# Shaping a minibinder against a blue-light-activated protein

A proline, set between a lysine and a tyrosine on a loop, marks this site on the blue-light-activated protein of Methylobacterium gregans. Nearby lie an arginine-bearing loop and a helix with both hydrophobic and acidic side chains. A 74-residue minibinder meets this surface mainly with its strands.

The target sequence, possibly one domain of the protein: MNAHLPAPSPVVLVVEDESLVRMVAVDILEDEGFTILEAANADEAWAILEGRADIGVLFTDVNMPGMMDGLALATLVAERWPHIRLVITSGRRGFGNSEMPDNGQFVQKPYRQIDLMSAIAHAA

The starting binder: SEEEVRRVAEEVARELGVEATVVDIHAEDNFAIAALERPDGSYLIVTLRVEERGGEDPYSREPVYISYRFYPPQ

Predicted structure:
Amino acid sequence: MNAHLPAPSPVVLVVEDESLVRMVAVDILEDEGFTILEAANADEAWAILEGRADIGVLFTDVNMPGMMDGLALATLVAERWPHIRLVITSGRRGFGNSEMPDNGQFVQKPYRQIDLMSAIAHAA
Amino acid sequence: SEEEVRRVAEEVARELGVEATVVDIHAEDNFAIAALERPDGSYLIVTLRVEERGGEDPYSREPVYISYRFYPPQ
Repeated sequence: MNAHLPAPSPVVLVVEDESLVRMVAVDILEDEGFTILEAANADEAWAILEGRADIGVLFTDVNMPGMMDGLALATLVAERWPHIRLVITSGRRGFGNSEMPDNGQFVQKPYRQIDLMSAIAHAA
Repeated sequence: SEEEVRRVAEEVARELGVEATVVDIHAEDNFAIAALERPDGSYLIVTLRVEERGGEDPYSREPVYISYRFYPPQ
């Protein structure tokens, strides 16, 4: 008999290069009962995604240093793992919903707990 | 500005009756986070929205306190 685990809170991969910002996001999501994986850049995030089958939400900052930014990461994730919910965030002006992958949700920084939970729910 | 964010964060600490020193600030166009270290090594983290006031003073930008959280020493 294969026992199916309940489908409770999904595993959230938080991708954010600024440690203070990442710490706050992780704390908010943990308060809501999510299991959190952390990455500081797109390369780390990709390695984690390839090594795990249980990630249900990608929560990524747009502006990250390196070869790939968060929007590019989210686009590739949507193609490779279409079941993963995408939540994209930015603290900069000028980023809008029109640049999002299909079904992705944008959250403007600073976000509150209710903003994050709403975005995750709508990304479904 | 960073100086304004520091001033607001220090005021939050004072209003809470918490002895803490600003040790880090991260700011972007629309928000900032200040980390204040307490004597026991724990942290007070203050999150602020940075708002532009249009119309009356085109370069008036004001950090607005949003929330605080306490973090234990790591």

All structures here are models, and the effects on binding are computed estimates that no experiment has tested. Each trial alters the working design, the best binder up to that point.

## 1. What does lysine do at position 31?

F31K, on the binder's second strand, is predicted to be strongly deleterious. F31 rests against target V21, K109 and P110, whereas the lysine variant has no reliable bound pose. A positive charge probably suits neither this largely nonpolar patch nor the neighboring K109. F31 stays.

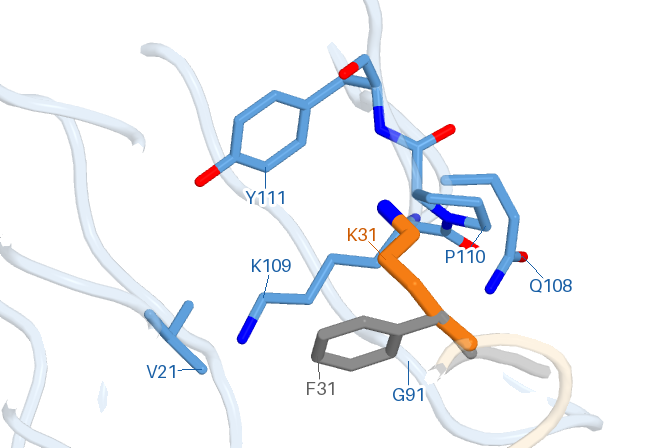
F31K laid onto the earlier pose near target V21, K109 and P110, with the old side chain gray, the new one orange and target residues blue. Dashes in these pictures mark polar contacts in a single prediction; some don't hold up in repeat predictions, and the text doesn't count them.

## 2. How do F31L, R69Y and Y71N work together?

The prediction for F31L, R69Y and Y71N is strongly deleterious, and no dependable pose emerges. Besides shrinking F31, the set alters strand 4, where R69 forms salt bridges with target D27 and D31, and Y71 touches M23 and hydrogen-bonds to D27. Any of these changes could be responsible, and none is kept.

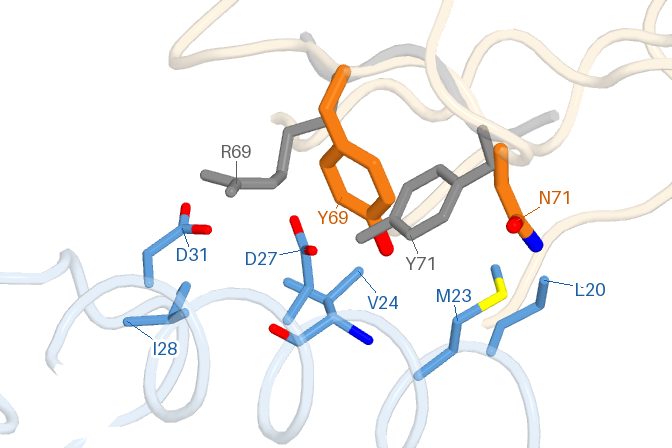
R69Y and Y71N laid onto the earlier pose, with target M23, D27 and D31.

## 3. What about E28D, I45M and L48K?

Combining E28D, I45M and L48K is also predicted to be strongly deleterious, leaving the pose uncertain. In the working design, E28 on strand 1 pairs with target K109 and hydrogen-bonds to the G91 backbone. On strand 3, I45 touches target M23 and L48 grazes P110. The changes cannot be judged separately, and all are dropped.

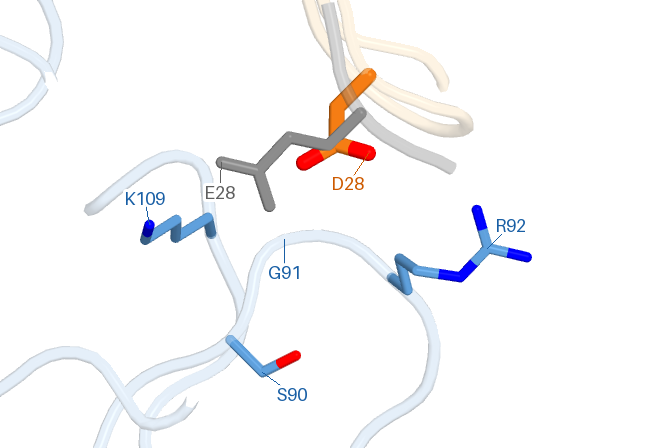
E28D beside target G91, R92 and K109.

## 4. What does phenylalanine do at position 66?

I66F is predicted to be strongly beneficial. Isoleucine on strand 4 has no lasting contact with the target, but phenylalanine lies against P110, Y111 and R112, with a backbone hydrogen bond to R112. A flat ring plausibly fits the proline and tyrosine well. Although binder H26 loses touch with target V21, F66 joins the working design.

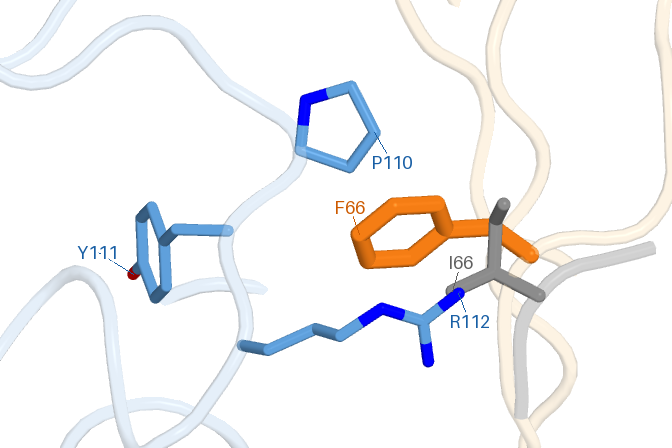
I66F with target P110, Y111 and R112.

## 5. What happens when position 45 gets smaller?

The models predict that I45V is beneficial. Isoleucine presses on target M23, while valine only brushes L20, M23 and V24. The smaller side chain may let the sheet settle against the helix, though the contacts do not clearly explain the gain. V45 is carried forward.

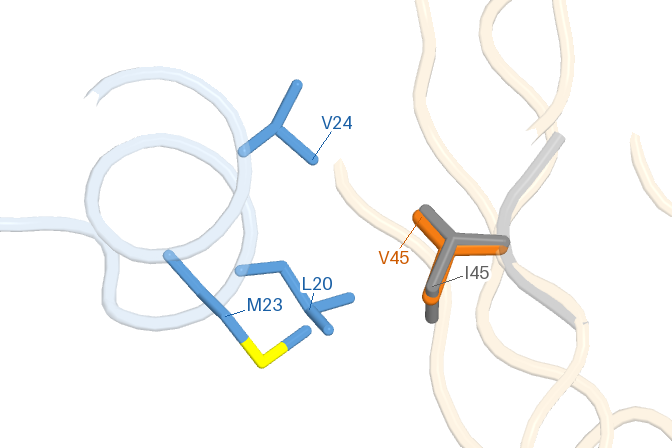
I45V facing target L20, M23 and V24.

## 6. How does proline fare at position 28?

E28P is predicted to be strongly deleterious. The glutamate's contacts with target G91 and K109 disappear, and proline makes no stable ones of its own. Losing that polar anchor is a likely cause, and proline may also distort the strand. E28 remains.

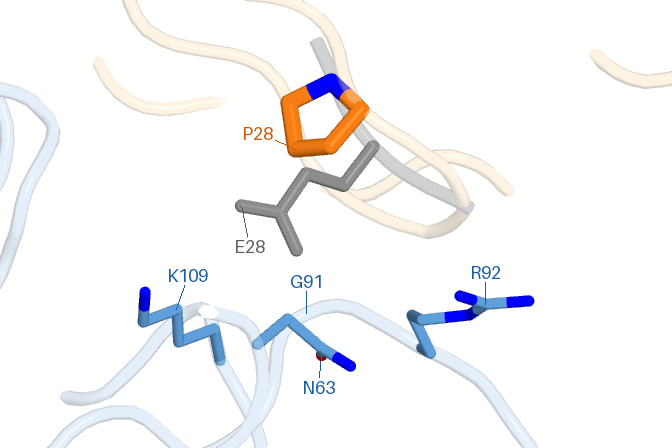
E28P near target G91, R92 and K109.

## 7. What does R69Y do alone?

By itself, R69Y is predicted to be deleterious. Tyrosine keeps contact with target I28 and adds V24, but gives up the salt bridges to D27 and D31. Elsewhere, binder F31 loses target G91 and binder R61 meets target R93. This acidic end of the helix appears to prefer a positive partner, so R69 stays.

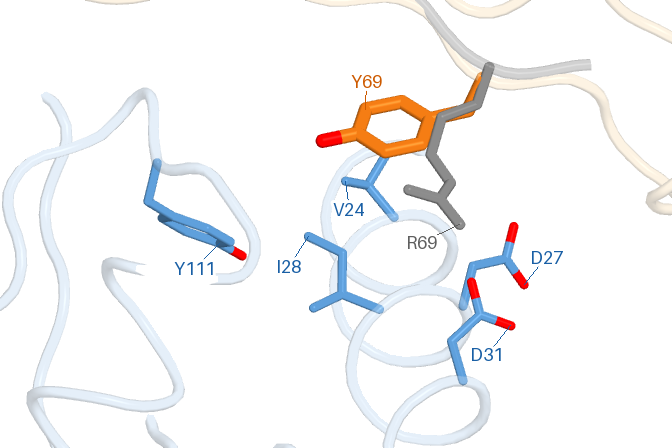
R69Y with target V24, D27, I28 and D31.

## 8. Histidine or phenylalanine at position 26?

H26F comes out neutral in the predictions. On strand 1, histidine hydrogen-bonds to target E18, whereas phenylalanine simply leans on E18 and V21. Binder E28 also loses its hydrogen bond to target G91. Extra nonpolar contact may offset the lost bonds, and the working design keeps H26.

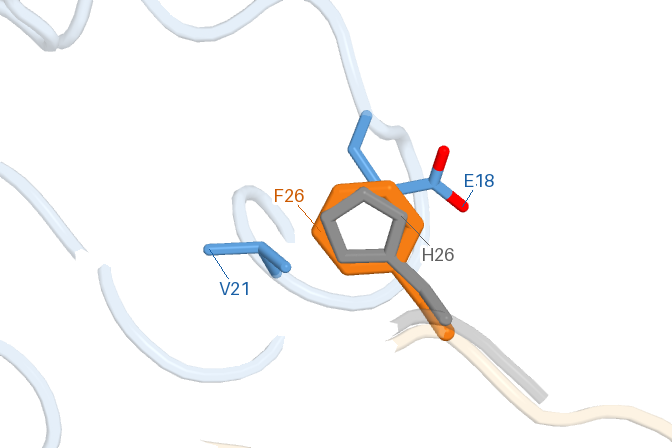
H26F beside target E18 and V21.

## 9. What does a larger side chain do at position 34?

A34F, on strand 2, is predicted to be deleterious. Both residues only skim target L20. A few contacts appear elsewhere, including a salt bridge from binder E52 to target R93, while binder E28 loses its bond to target G91. These shifts offer no clear explanation, though the ring may crowd the binder's own fold. A34 stays.

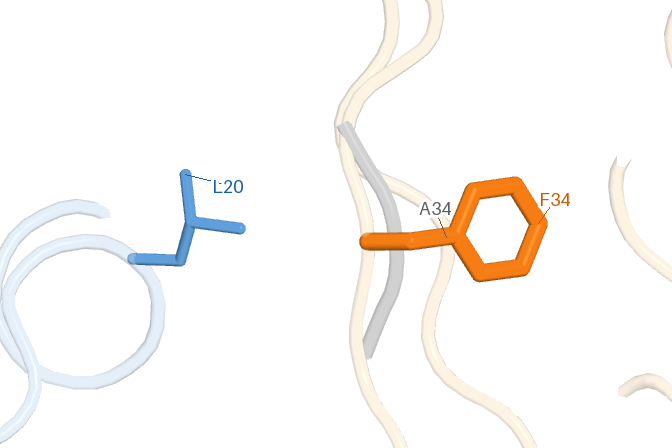
A34F near target L20.

## 10. Aspartate or histidine at position 29?

For D29H, the predicted effect is neutral. D29, in a binder loop, lies against target R92 and R93 and hydrogen-bonds to the backbones of G91 and R93. Histidine only grazes G91 and R92, which suggests those interactions are less important than they look. The change is not adopted.

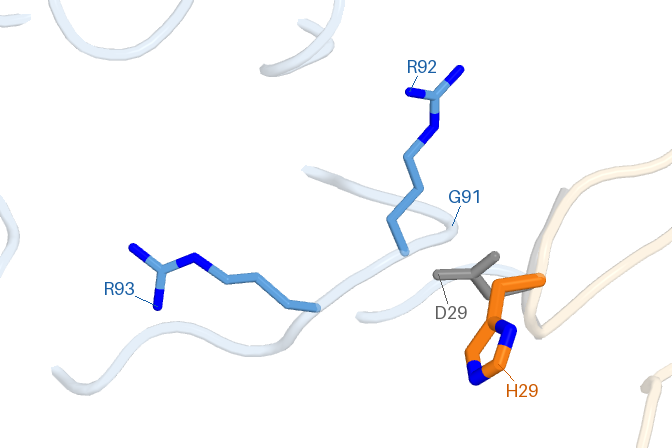
D29H with target G91, R92 and R93.

## 11. What if position 66 returns to isoleucine?

F66I is predicted to be strongly deleterious. The ring's contacts with target P110, Y111 and R112 dwindle to a light touch on P110 and R112, and the backbone hydrogen bond goes. This mirrors trial 4, now with V45 present, and supports keeping F66.

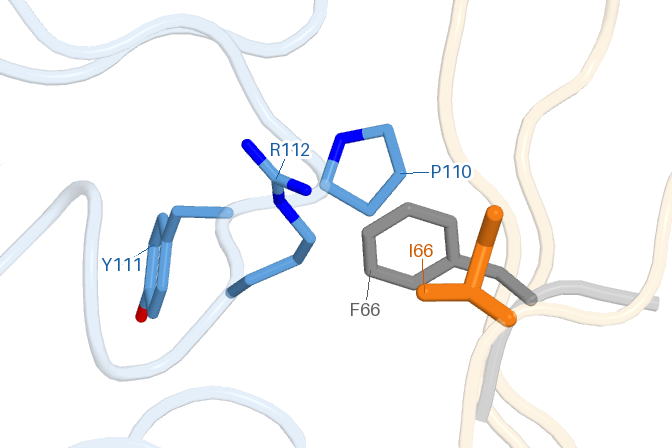
F66I with target P110, Y111 and R112.

## 12. What does aspartate do at position 48?

The models find L48D strongly deleterious and cannot place the variant with confidence. Leucine makes only glancing contact with target P110, so its main job may be within the binder's hydrophobic core, where a charge is costly. That would also fit trial 3, which includes L48K. L48 is retained.

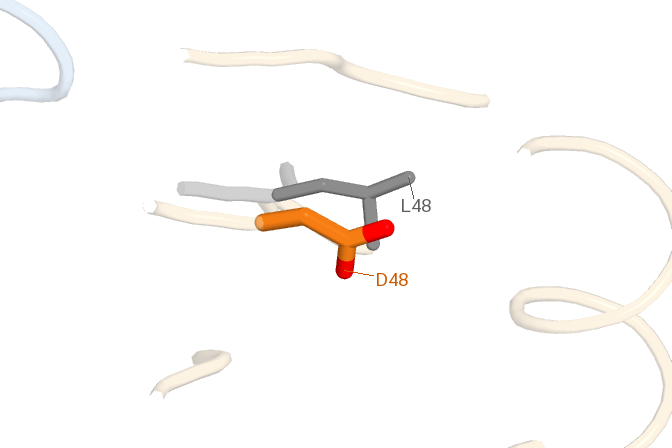
L48D, with no target residue close enough to be drawn.

## 13. Arginine or phenylalanine at position 61?

R61F is predicted to be neutral. Binder R61, on strand 4, sits near the like-charged target R93, and phenylalanine replaces that pairing with direct packing. Any repulsion may be mild at this spot. R61 stays in the working design.

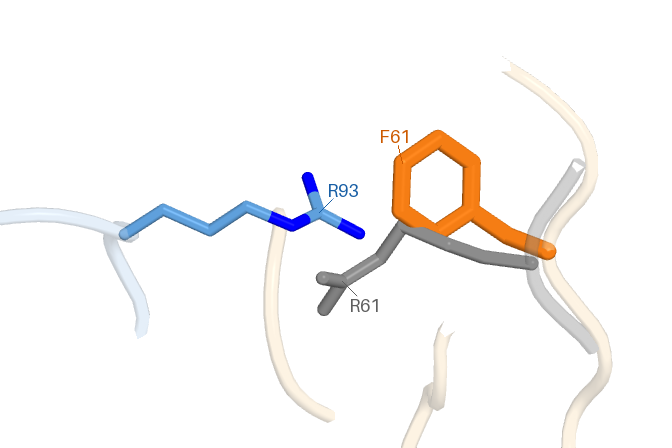
R61F beside target R93.

## 14. How do A35P, F66H and R69Q combine?

Together, A35P, F66H and R69Q are predicted to be deleterious. Proline still touches target L20, and histidine preserves the contacts of F66. Glutamine, however, loses the salt bridges to target D27 and D31 and just reaches V24. That echoes trial 7, but the other changes may contribute too. The set is dropped.

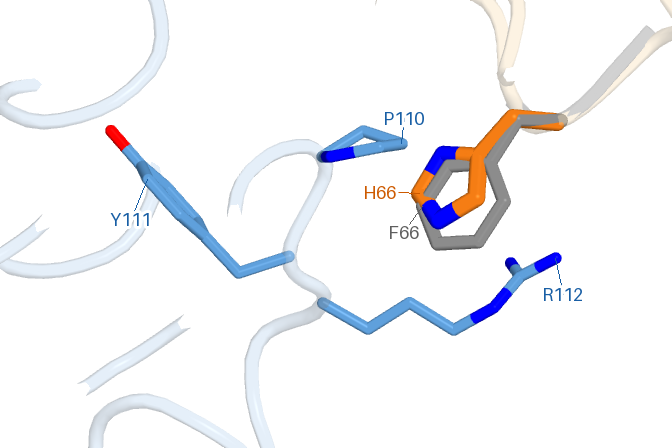
F66H with target P110, Y111 and R112.

## 15. What does reversing the charge at position 28 do?

E28R is expected to be strongly deleterious. Arginine forms a salt bridge with target E18 but abandons G91 and K109. Binder H26 loses its hydrogen bond to E18, and binder D29 loses its bonds to the target's G91 and R93 backbones. The new pairing seems to disrupt the surrounding network, so E28 is kept.

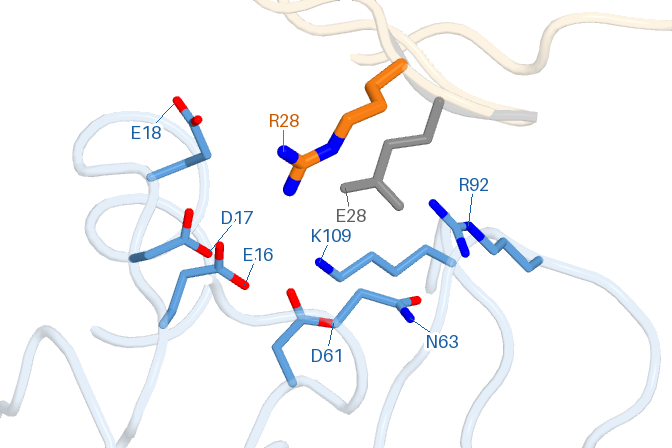
E28R among target E18, D61, R92 and K109.

## 16. Aspartate or glutamate at position 24?

Lengthening this strand 1 acid with D24E is predicted to be neutral. Both residues touch target L20, and glutamate also sits near the like-charged E18. The extra length finds no new partner, and D24 remains.

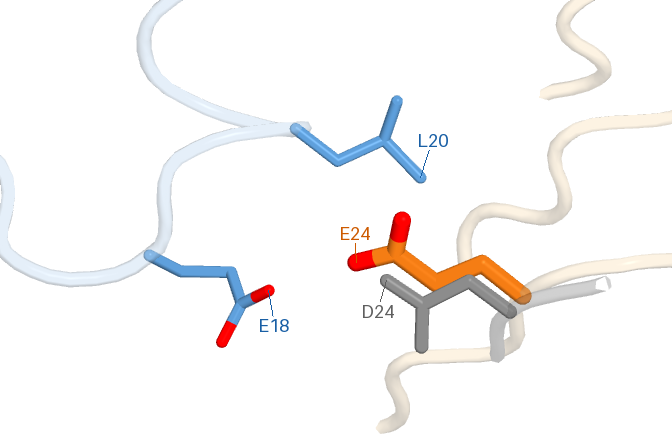
D24E near target E18 and L20.

## 17. What do V50I, E52D and Y71F do together?

V50I, E52D and Y71F are jointly predicted to be beneficial. Position 50 has no regular target contact either way. D52 forms a salt bridge with target R93, which E52 does not hold in the working design. F71 gives up tyrosine's hydrogen bond to target D27 but adds V24 to its contacts with M23 and D27. Charge pairing and nonpolar packing could both help, though neither is isolated. All three changes are kept.

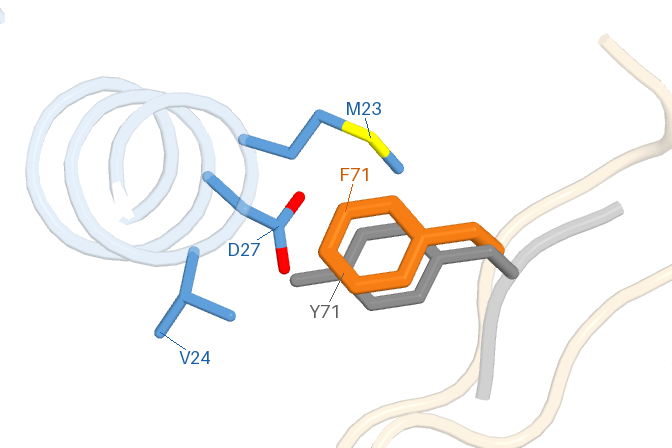
Y71F against target M23, V24 and D27.

## What the predictions favor

The best design carries I45V, V50I, E52D, I66F and Y71F, and is predicted to be much better than the start, with a confidently modeled interface.

Its sequence: SEEEVRRVAEEVARELGVEATVVDIHAEDNFAIAALERPDGSYLVVTLRIEDRGGEDPYSREPVYFSYRFFPPQ

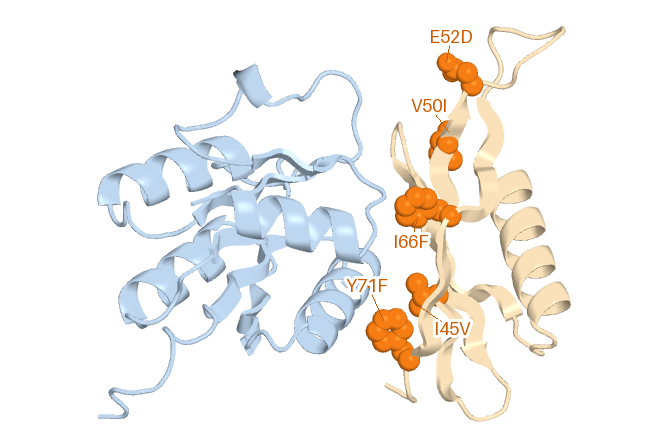
The final complex, with the target pale blue, the binder pale orange and side chains that differ from the start as orange spheres.

The predictions favor aromatic rings on both sides of target P110: binder F31 toward V21 and K109, and binder F66 along Y111 and R112. Against the helix, they favor valine over isoleucine at binder position 45, and arginine at 69 to meet target D27 and D31. Binder F71 and D52 suit the helix and target R93 respectively, but are supported only as part of a set.

Glutamate is the preferred residue among those tried at binder position 28, beside target G91, although its salt bridge to K109 is absent from the final model. Binder positions 24, 26, 29 and 61 each tolerate the one alternative tried.

The models argue against lysine at binder position 31, proline or arginine at 28, a bulky ring at 34, a charge at 48, isoleucine at 66 and losing the positive charge at 69.